User: A single loop arginine stands out in an otherwise helical site on this tetratricopeptide-like helical domain from Lasallia pustulata. These are the target and an antibody Fv designed against it.

Target: MAALAATYHQQGQSKEAEEIYIEVLELRKEVLIEVLELRKEVLGEKHPDTIRSMASLAAIYYQQDRSKEAEEIYVEVLELRKEVLDEKHPDTIQSMADLAATYHQQGRSKEAEEVKLEVLDLRKEVLGSIKGG

Starting Fv: VH: DVQLQESGPSLVKPSQTLSLTCSVTGDSITRGYLSWIRKFPGNRLEYMGYVLSKYDINYNPSLKSRISITRDTSKNQYYLDLNSVTTEDTATYYCANIKEDYWGQGTLVTVSA VL: DIVLTQSPATLSVTPGNSVSLSCRASQSVVSRLHWYQQKSHESPRLLIKYASESASGIPSRFSGSGSGTDFTLSINSVETEDFGMYFCQQDLNGKWTFGGGTKLEIK

Co-folded model of the target and the binder:
Amino acid sequence: MAALAATYHQQGQSKEAEEIYIEVLELRKEVLIEVLELRKEVLGEKHPDTIRSMASLAAIYYQQDRSKEAEEIYVEVLELRKEVLDEKHPDTIQSMADLAATYHQQGRSKEAEEVKLEVLDLRKEVLGSIKGG
Amino acid sequence: DVQLQESGPSLVKPSQTLSLTCSVTGDSITRGYLSWIRKFPGNRLEYMGYVLSKYDINYNPSLKSRISITRDTSKNQYYLDLNSVTTEDTATYYCANIKEDYWGQGTLVTVSA
Amino acid sequence: DIVLTQSPATLSVTPGNSVSLSCRASQSVVSRLHWYQQKSHESPRLLIKYASESASGIPSRFSGSGSGTDFTLSINSVETEDFGMYFCQQDLNGKWTFGGGTKLEIK
Repeated sequence: MAALAATYHQQGQSKEAEEIYIEVLELRKEVLIEVLELRKEVLGEKHPDTIRSMASLAAIYYQQDRSKEAEEIYVEVLELRKEVLDEKHPDTIQSMADLAATYHQQGRSKEAEEVKLEVLDLRKEVLGSIKGG
Repeated sequence: DVQLQESGPSLVKPSQTLSLTCSVTGDSITRGYLSWIRKFPGNRLEYMGYVLSKYDINYNPSLKSRISITRDTSKNQYYLDLNSVTTEDTATYYCANIKEDYWGQGTLVTVSA
Repeated sequence: DIVLTQSPATLSVTPGNSVSLSCRASQSVVSRLHWYQQKSHESPRLLIKYASESASGIPSRFSGSGSGTDFTLSINSVETEDFGMYFCQQDLNGKWTFGGGTKLEIK
């Protein structure tokens, strides 16, 4: 709740907009759970669109300051993206960044920093590869 | 129409585990806030907890680690396990999907030596 | 923990009169406050959802208002079938609670 309120103040939102945003997040969560179930059945658990839905759901929990639920999903997303893509794919690296942000929300500063440093190193390696090509 | 029905023992001894089953007909339990609520003899209601998905399971903090809510989608059932009961757990227990306003009829469970 | 405090605990009313029931939250629940009715030997029934939206099939004499921490259930022209228990319930962020209830009884 505090993180959500801080987000609204950063955006210059009124009290009424904050109340609407909170309710919209709950509705989006319910829709995303339904979409995820459907995509698992129709596309499969390892399909990129299914994994993207999982990441979107984790982001909702993160925005609600429910970092434990967000972490559980982001860990699964990271594992799936490592398997389906590779460790240096931009989406896999983004999943690592999402997990680091989740650790930070939990107050796990050392774990968050370790992952952020790894993300930085991987992004430098990817950028260097593009320039070298 | 959707129907929910509680089943399980009506008498449980102190320190035992209270185990109840909610059987659902007329709709699948694959989604929805699958909840347990209880009414104490003084007519107070307590929300015990819900399961929505493997990622979203929440329990009333007053029940701490005593409570477990699980589901079996192949049987279209979900369950309440309440450990280490005392006489203060005597209540009428309801299973419900409160967002859809579907309630079981309730089952009285008495905890007595 | 969000505590919902209902007042009064008991409300005696003559049929035909109007009443208001109060629910106060210990911290803001935005508009995620719902009202239930429970008659003797029945399961609870949803009356008002999201502070002010009538549930399906609920008579228009029931209405809700408020946001944040202070909420009211109003019953215009109470009927004999309305006697029983009334509960508020909040569902913010997965830690859902009920209020202690208000008993509506015949005067």

How should I read the results?

Advisor: Every structure and binding effect here is predicted, not measured. H: and L: mark the antibody's heavy and light chains, numbered sequentially; unprefixed residues, like that arginine, R66, are the target's. Each step modifies the best design so far and is compared with it.

User: What happens with H:K54G, H:Y55R and H:K99Y? In CDR-H2, H:K54 forms a salt bridge with E76, while H:Y55 hydrogen-bonds to E76 and packs against E72 and I73. In CDR-H3, H:K99 pairs with E30.

Advisor: The combination is predicted to weaken binding, and no reliable pose emerges. Losing charge pairs and an aromatic ring together could explain it.

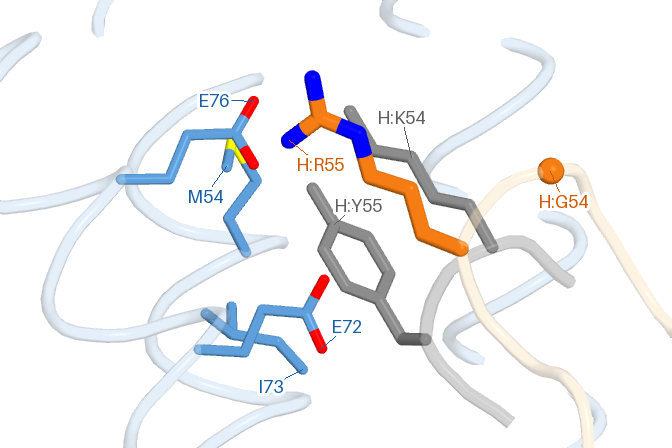
H:Y55R and H:K54G overlaid on the earlier pose near E72, I73 and E76, with old side chains gray, new ones orange and target residues blue. Throughout, dashed lines are the polar contacts of just the one model drawn; the text counts only contacts that most of the models share.

User: And L:N93L with L:G94D, in CDR-L3? Both original residues graze R66, and L:N93 also brushes Q64.

Advisor: These are predicted to weaken binding, leaving the placement uncertain. Such faint contacts explain little, though replacing glycine may restrict the loop.

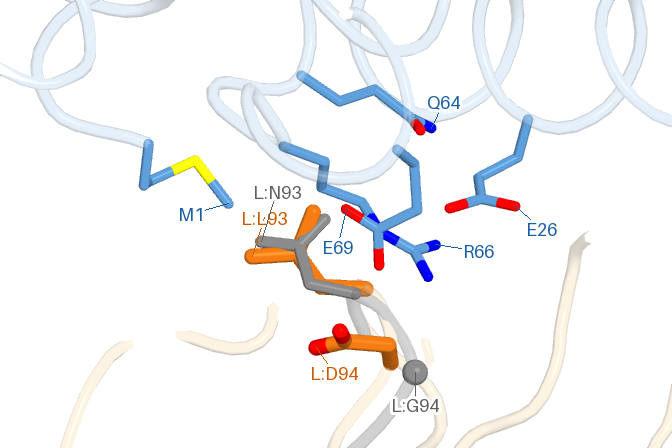
L:N93L and L:G94D overlaid on the earlier pose near Q64 and R66.

User: What about H:Y33H and H:N58E? H:Y33, in CDR-H1, hydrogen-bonds to K29; H:N58 skims R66 and E69.

Advisor: The pair is predicted to weaken binding, with no dependable pose. Histidine may be too short to reach K29.

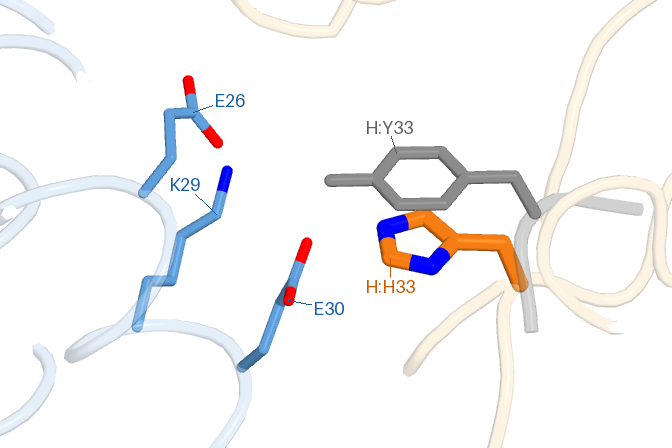
H:Y33H beside E26, K29 and E30.

User: Suppose H:Y55R comes with H:N58S, replacing the ring against I73 and the asparagine near R66?

Advisor: That is predicted to weaken binding too, and the docking is unresolved. Arginine could pair with the nearby glutamates, but probably covers I73 less well than tyrosine.

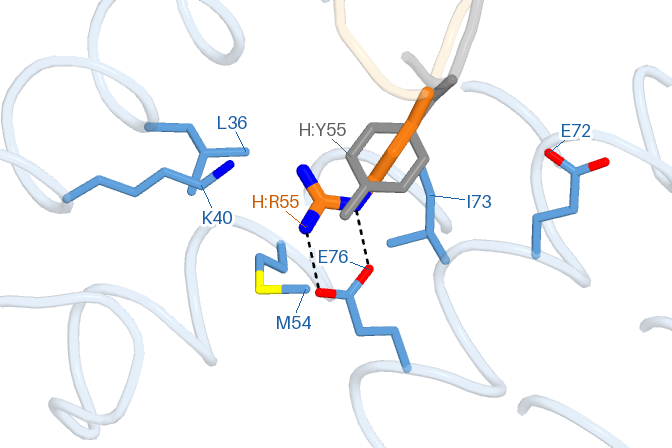
H:Y55R near E72, I73 and E76.

User: How do H:K54Y, H:D56V and L:R32D fare? H:K54 pairs with E76, and L:R32 grazes E26. H:D56 forms salt bridges with K29 and R66, and both packs against and hydrogen-bonds to Y61.

Advisor: They are predicted to weaken binding, without a trustworthy pose. Valine cannot balance K29 and R66, and aspartate near E26 may add repulsion.

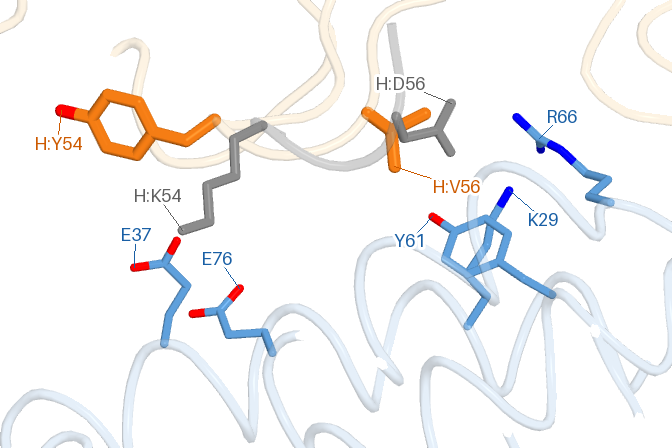
H:D56V and H:K54Y overlaid on the earlier pose near K29, Y61, R66 and E76.

User: What of H:S53G, H:N58S and L:S31R? Neither serine has a steady target contact, and H:N58 only skims R66 and E69.

Advisor: This set is predicted to strengthen binding greatly and becomes the best design so far. The new contacts are light: H:G53 with I33 and E37, H:S58 with R66, and L:R31 with E19. However, the pose shifts, adding packing of H:Y33 on E30, H:D56 on K29 and L:R32 on E23. The gain may come from this reseating, though no single mutation can be credited.

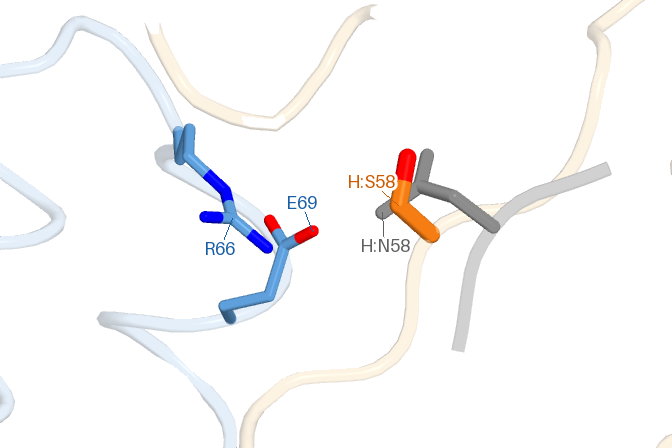
H:N58S beside R66 and E69.

User: From there, what do H:R31K and L:G94S do? H:R31 has a salt bridge with E34, and L:G94 brushes R66.

Advisor: They are predicted to weaken binding. Lysine only grazes E34, and serine remains marginal at R66. The pose moves, taking H:Y55 off L36 and L:N93 off Q64. Lysine keeps the charge but may lack the reach of arginine's broad tip.

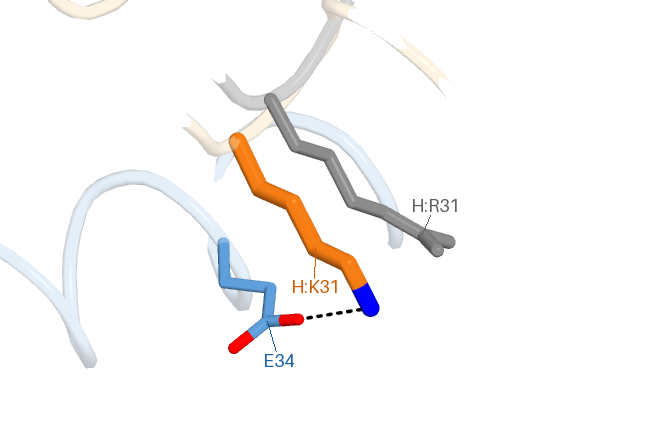
H:R31K beside E34.

User: And H:Y50D with H:D56I? H:Y50 hydrogen-bonds to R66, and H:D56 engages K29, Y61 and R66.

Advisor: These are predicted to weaken binding sharply, and no credible pose results. Isoleucine cannot make the polar bonds, and an aspartate at H:50 apparently does not compensate.

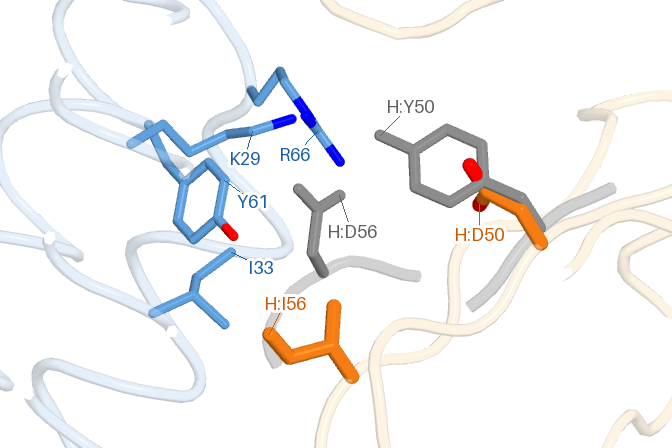
H:D56I and H:Y50D overlaid on the earlier pose near K29, Y61 and R66.

User: What if H:D56I instead accompanies L:K95P, where the lysine lightly touches D65?

Advisor: This pairing is also predicted to weaken binding greatly, with the placement in doubt. The lost aspartate is the shared suspect, though proline may distort CDR-L3.

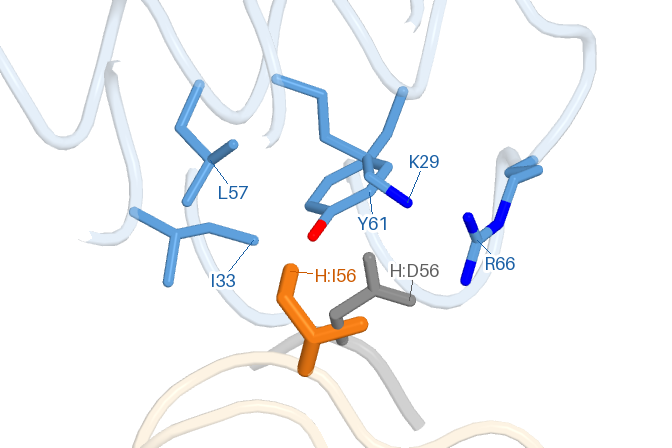
H:D56I overlaid on the earlier pose near K29, Y61 and R66.

User: How about H:Y55I, H:D56Q and L:K95N? H:Y55 now lies against L36, I73 and E76, hydrogen-bonding to E76. H:D56 bridges K29 and R66, and L:K95 grazes D65.

Advisor: Together they are predicted to weaken binding severely, leaving no clear pose. Glutamine is polar but uncharged, which may be insufficient here, and isoleucine lacks tyrosine's hydroxyl.

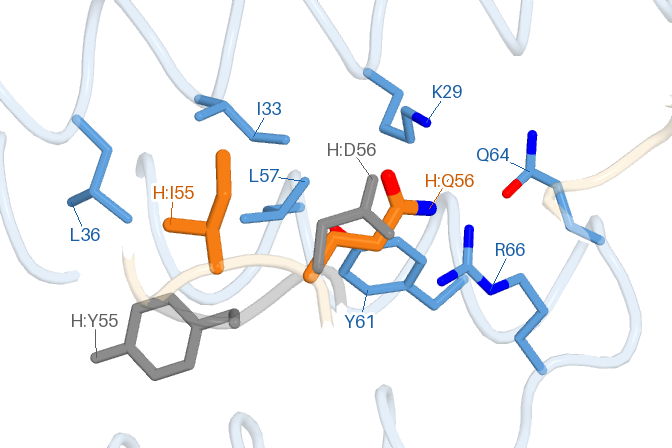
H:Y55I and H:D56Q overlaid on the earlier pose near K29, L36, Y61 and R66.

User: What follows from H:L52F and L:V30A? H:L52 rests on I33, and L:V30, in CDR-L1, on E19.

Advisor: The pair is predicted to strengthen binding and is carried forward. H:F52 covers E30 as well as I33, while L:A30 just brushes E19 and I22. L:R31 now packs on E19, and L:N93 hydrogen-bonds to the Q64 backbone, although H:Y55 loses its packing on E76 and L:R32 on E23. The broader ring plausibly covers the helix better, and alanine may make room for L:R31.

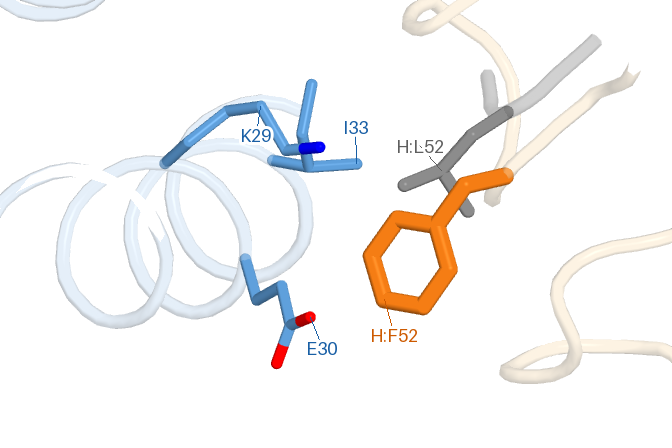
H:L52F beside K29, E30 and I33.

User: And H:K54R, H:D56M and L:R31H? H:K54 now lies against E37 and L:R31 against E19, while H:D56 still bonds to K29, Y61 and R66.

Advisor: These are predicted to weaken binding greatly, with no convincing pose. Methionine, like the other replacements at H:56, removes the charge that probably anchors K29 and R66.

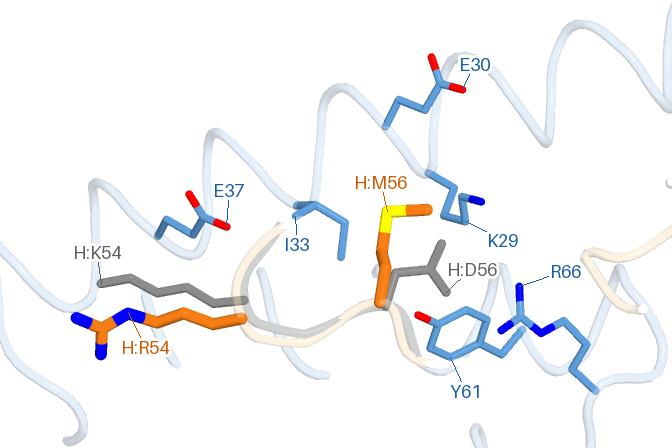
H:D56M and H:K54R overlaid on the earlier pose near K29, E37, Y61 and R66.

User: What about H:Y33R with H:Y55N? H:Y33 hydrogen-bonds to E26, K29 and E30, and H:Y55 packs on L36, E37 and K40.

Advisor: Replacing both rings is predicted to weaken binding heavily, and the docking is uncertain. Arginine might suit the glutamates yet repel K29, while asparagine offers L36 little nonpolar surface.

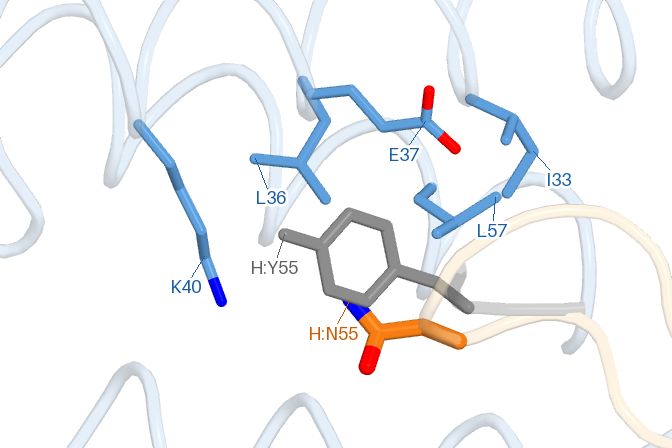
H:Y55N overlaid on the earlier pose near L36, E37 and K40.

User: And H:Y33F with H:S58R? The tyrosine bonds to E26, K29 and E30, and the serine skims R66.

Advisor: This is predicted to weaken binding greatly, again without a reliable pose. Phenylalanine's missing hydroxyl may matter, but so may placing an arginine near R66.

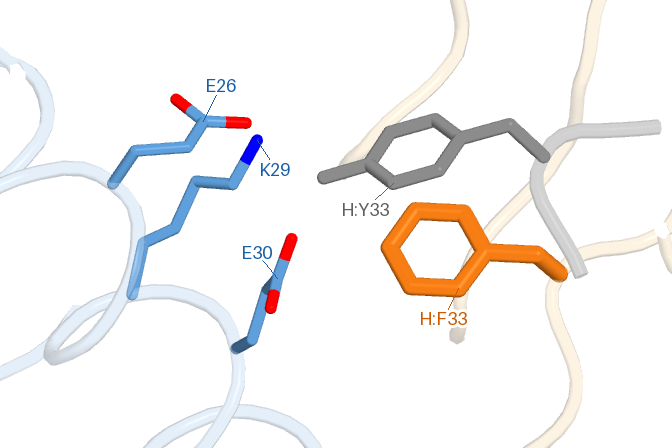
H:Y33F beside E26, K29 and E30.

User: How do H:Y50S and H:F52M compare? H:Y50 hydrogen-bonds to R66, and H:F52 covers E30 and I33.

Advisor: They are predicted to weaken binding considerably. Serine makes no steady contact, while methionine packs on E30, I33 and E34. Despite gains elsewhere, including a salt bridge from framework H:R71 to E37, H:Y33 loses its bonds to E26 and E30, and H:D56 its packing on K29. The two rings may help position those neighbors.

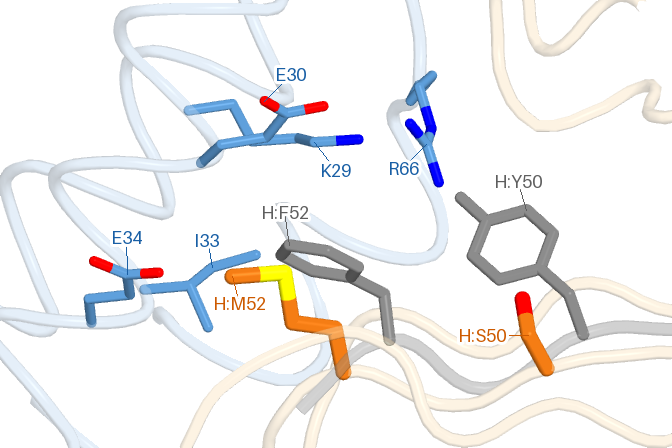
H:F52M and H:Y50S near E30, I33, E34 and R66.

User: What about H:K54T and L:Y50T? H:K54 leans on E37, and L:Y50, in CDR-L2, grazes E23.

Advisor: These are predicted to strengthen binding and are kept. H:T54 hydrogen-bonds to E37 and K40, with its backbone also bonding to E37; L:T50 still only brushes E23. H:F52 gains packing on E34 and H:Y55 on E76, and H:R71 pairs with E37. H:Y50 loses its bond to R66, so that bond seems dispensable, and L:L92 leaves I22. Threonine's short hydroxyl side chain probably suits the oppositely charged E37 and K40, though its effect is not isolated.

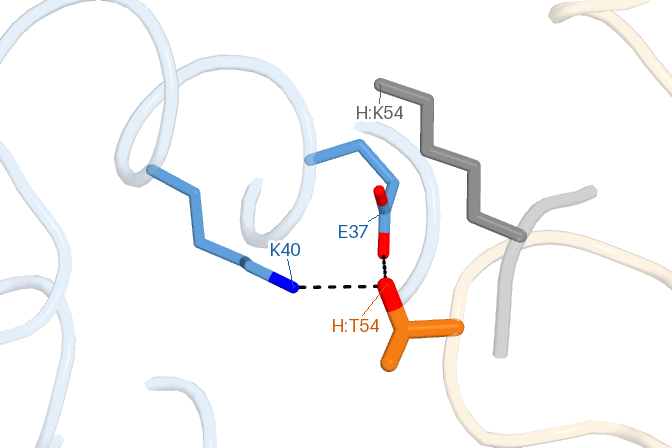
H:K54T beside E37 and K40.

User: Which design is best overall?

Advisor: The one carrying H:L52F, H:S53G, H:K54T, H:N58S, L:V30A, L:S31R and L:Y50T. It has a confidently modelled interface and is predicted to bind far more strongly than the start.

Final Fv: VH: DVQLQESGPSLVKPSQTLSLTCSVTGDSITRGYLSWIRKFPGNRLEYMGYVFGTYDISYNPSLKSRISITRDTSKNQYYLDLNSVTTEDTATYYCANIKEDYWGQGTLVTVSA VL: DIVLTQSPATLSVTPGNSVSLSCRASQSVARRLHWYQQKSHESPRLLIKTASESASGIPSRFSGSGSGTDFTLSINSVETEDFGMYFCQQDLNGKWTFGGGTKLEIK

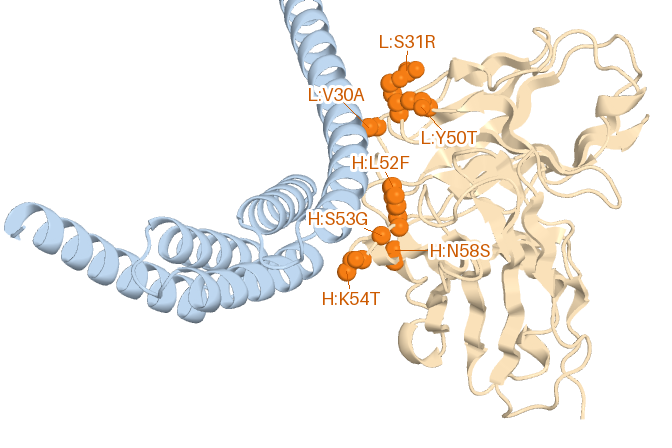
The final complex, with the target pale blue, the binder pale orange and side chains that differ from the start as orange spheres.

User: So what does this target want from a binder?

Advisor: The predictions favor a CDR-H2 that mixes charge with aromatic packing: aspartate at H:56 for K29, Y61 and R66; phenylalanine at H:52 over I33; threonine at H:54 for E37 and K40; and tyrosine at H:55 against L36, M54, L57 and I73, hydrogen-bonding to E76. Tyrosine at H:33 serves E26, K29 and E30. Around these, positive side chains meet glutamates: H:K99 at E26 and E30, H:R71 at E37, L:R31 at E19 and L:R32 at E23. L:N93 adds hydrogen bonds at Q64 and R66.

Because the mutations come in groups, individual preferences remain inferences. Still, the predictions argue against neutralizing H:D56, replacing H:Y33 or H:Y55, or shrinking H:Y50.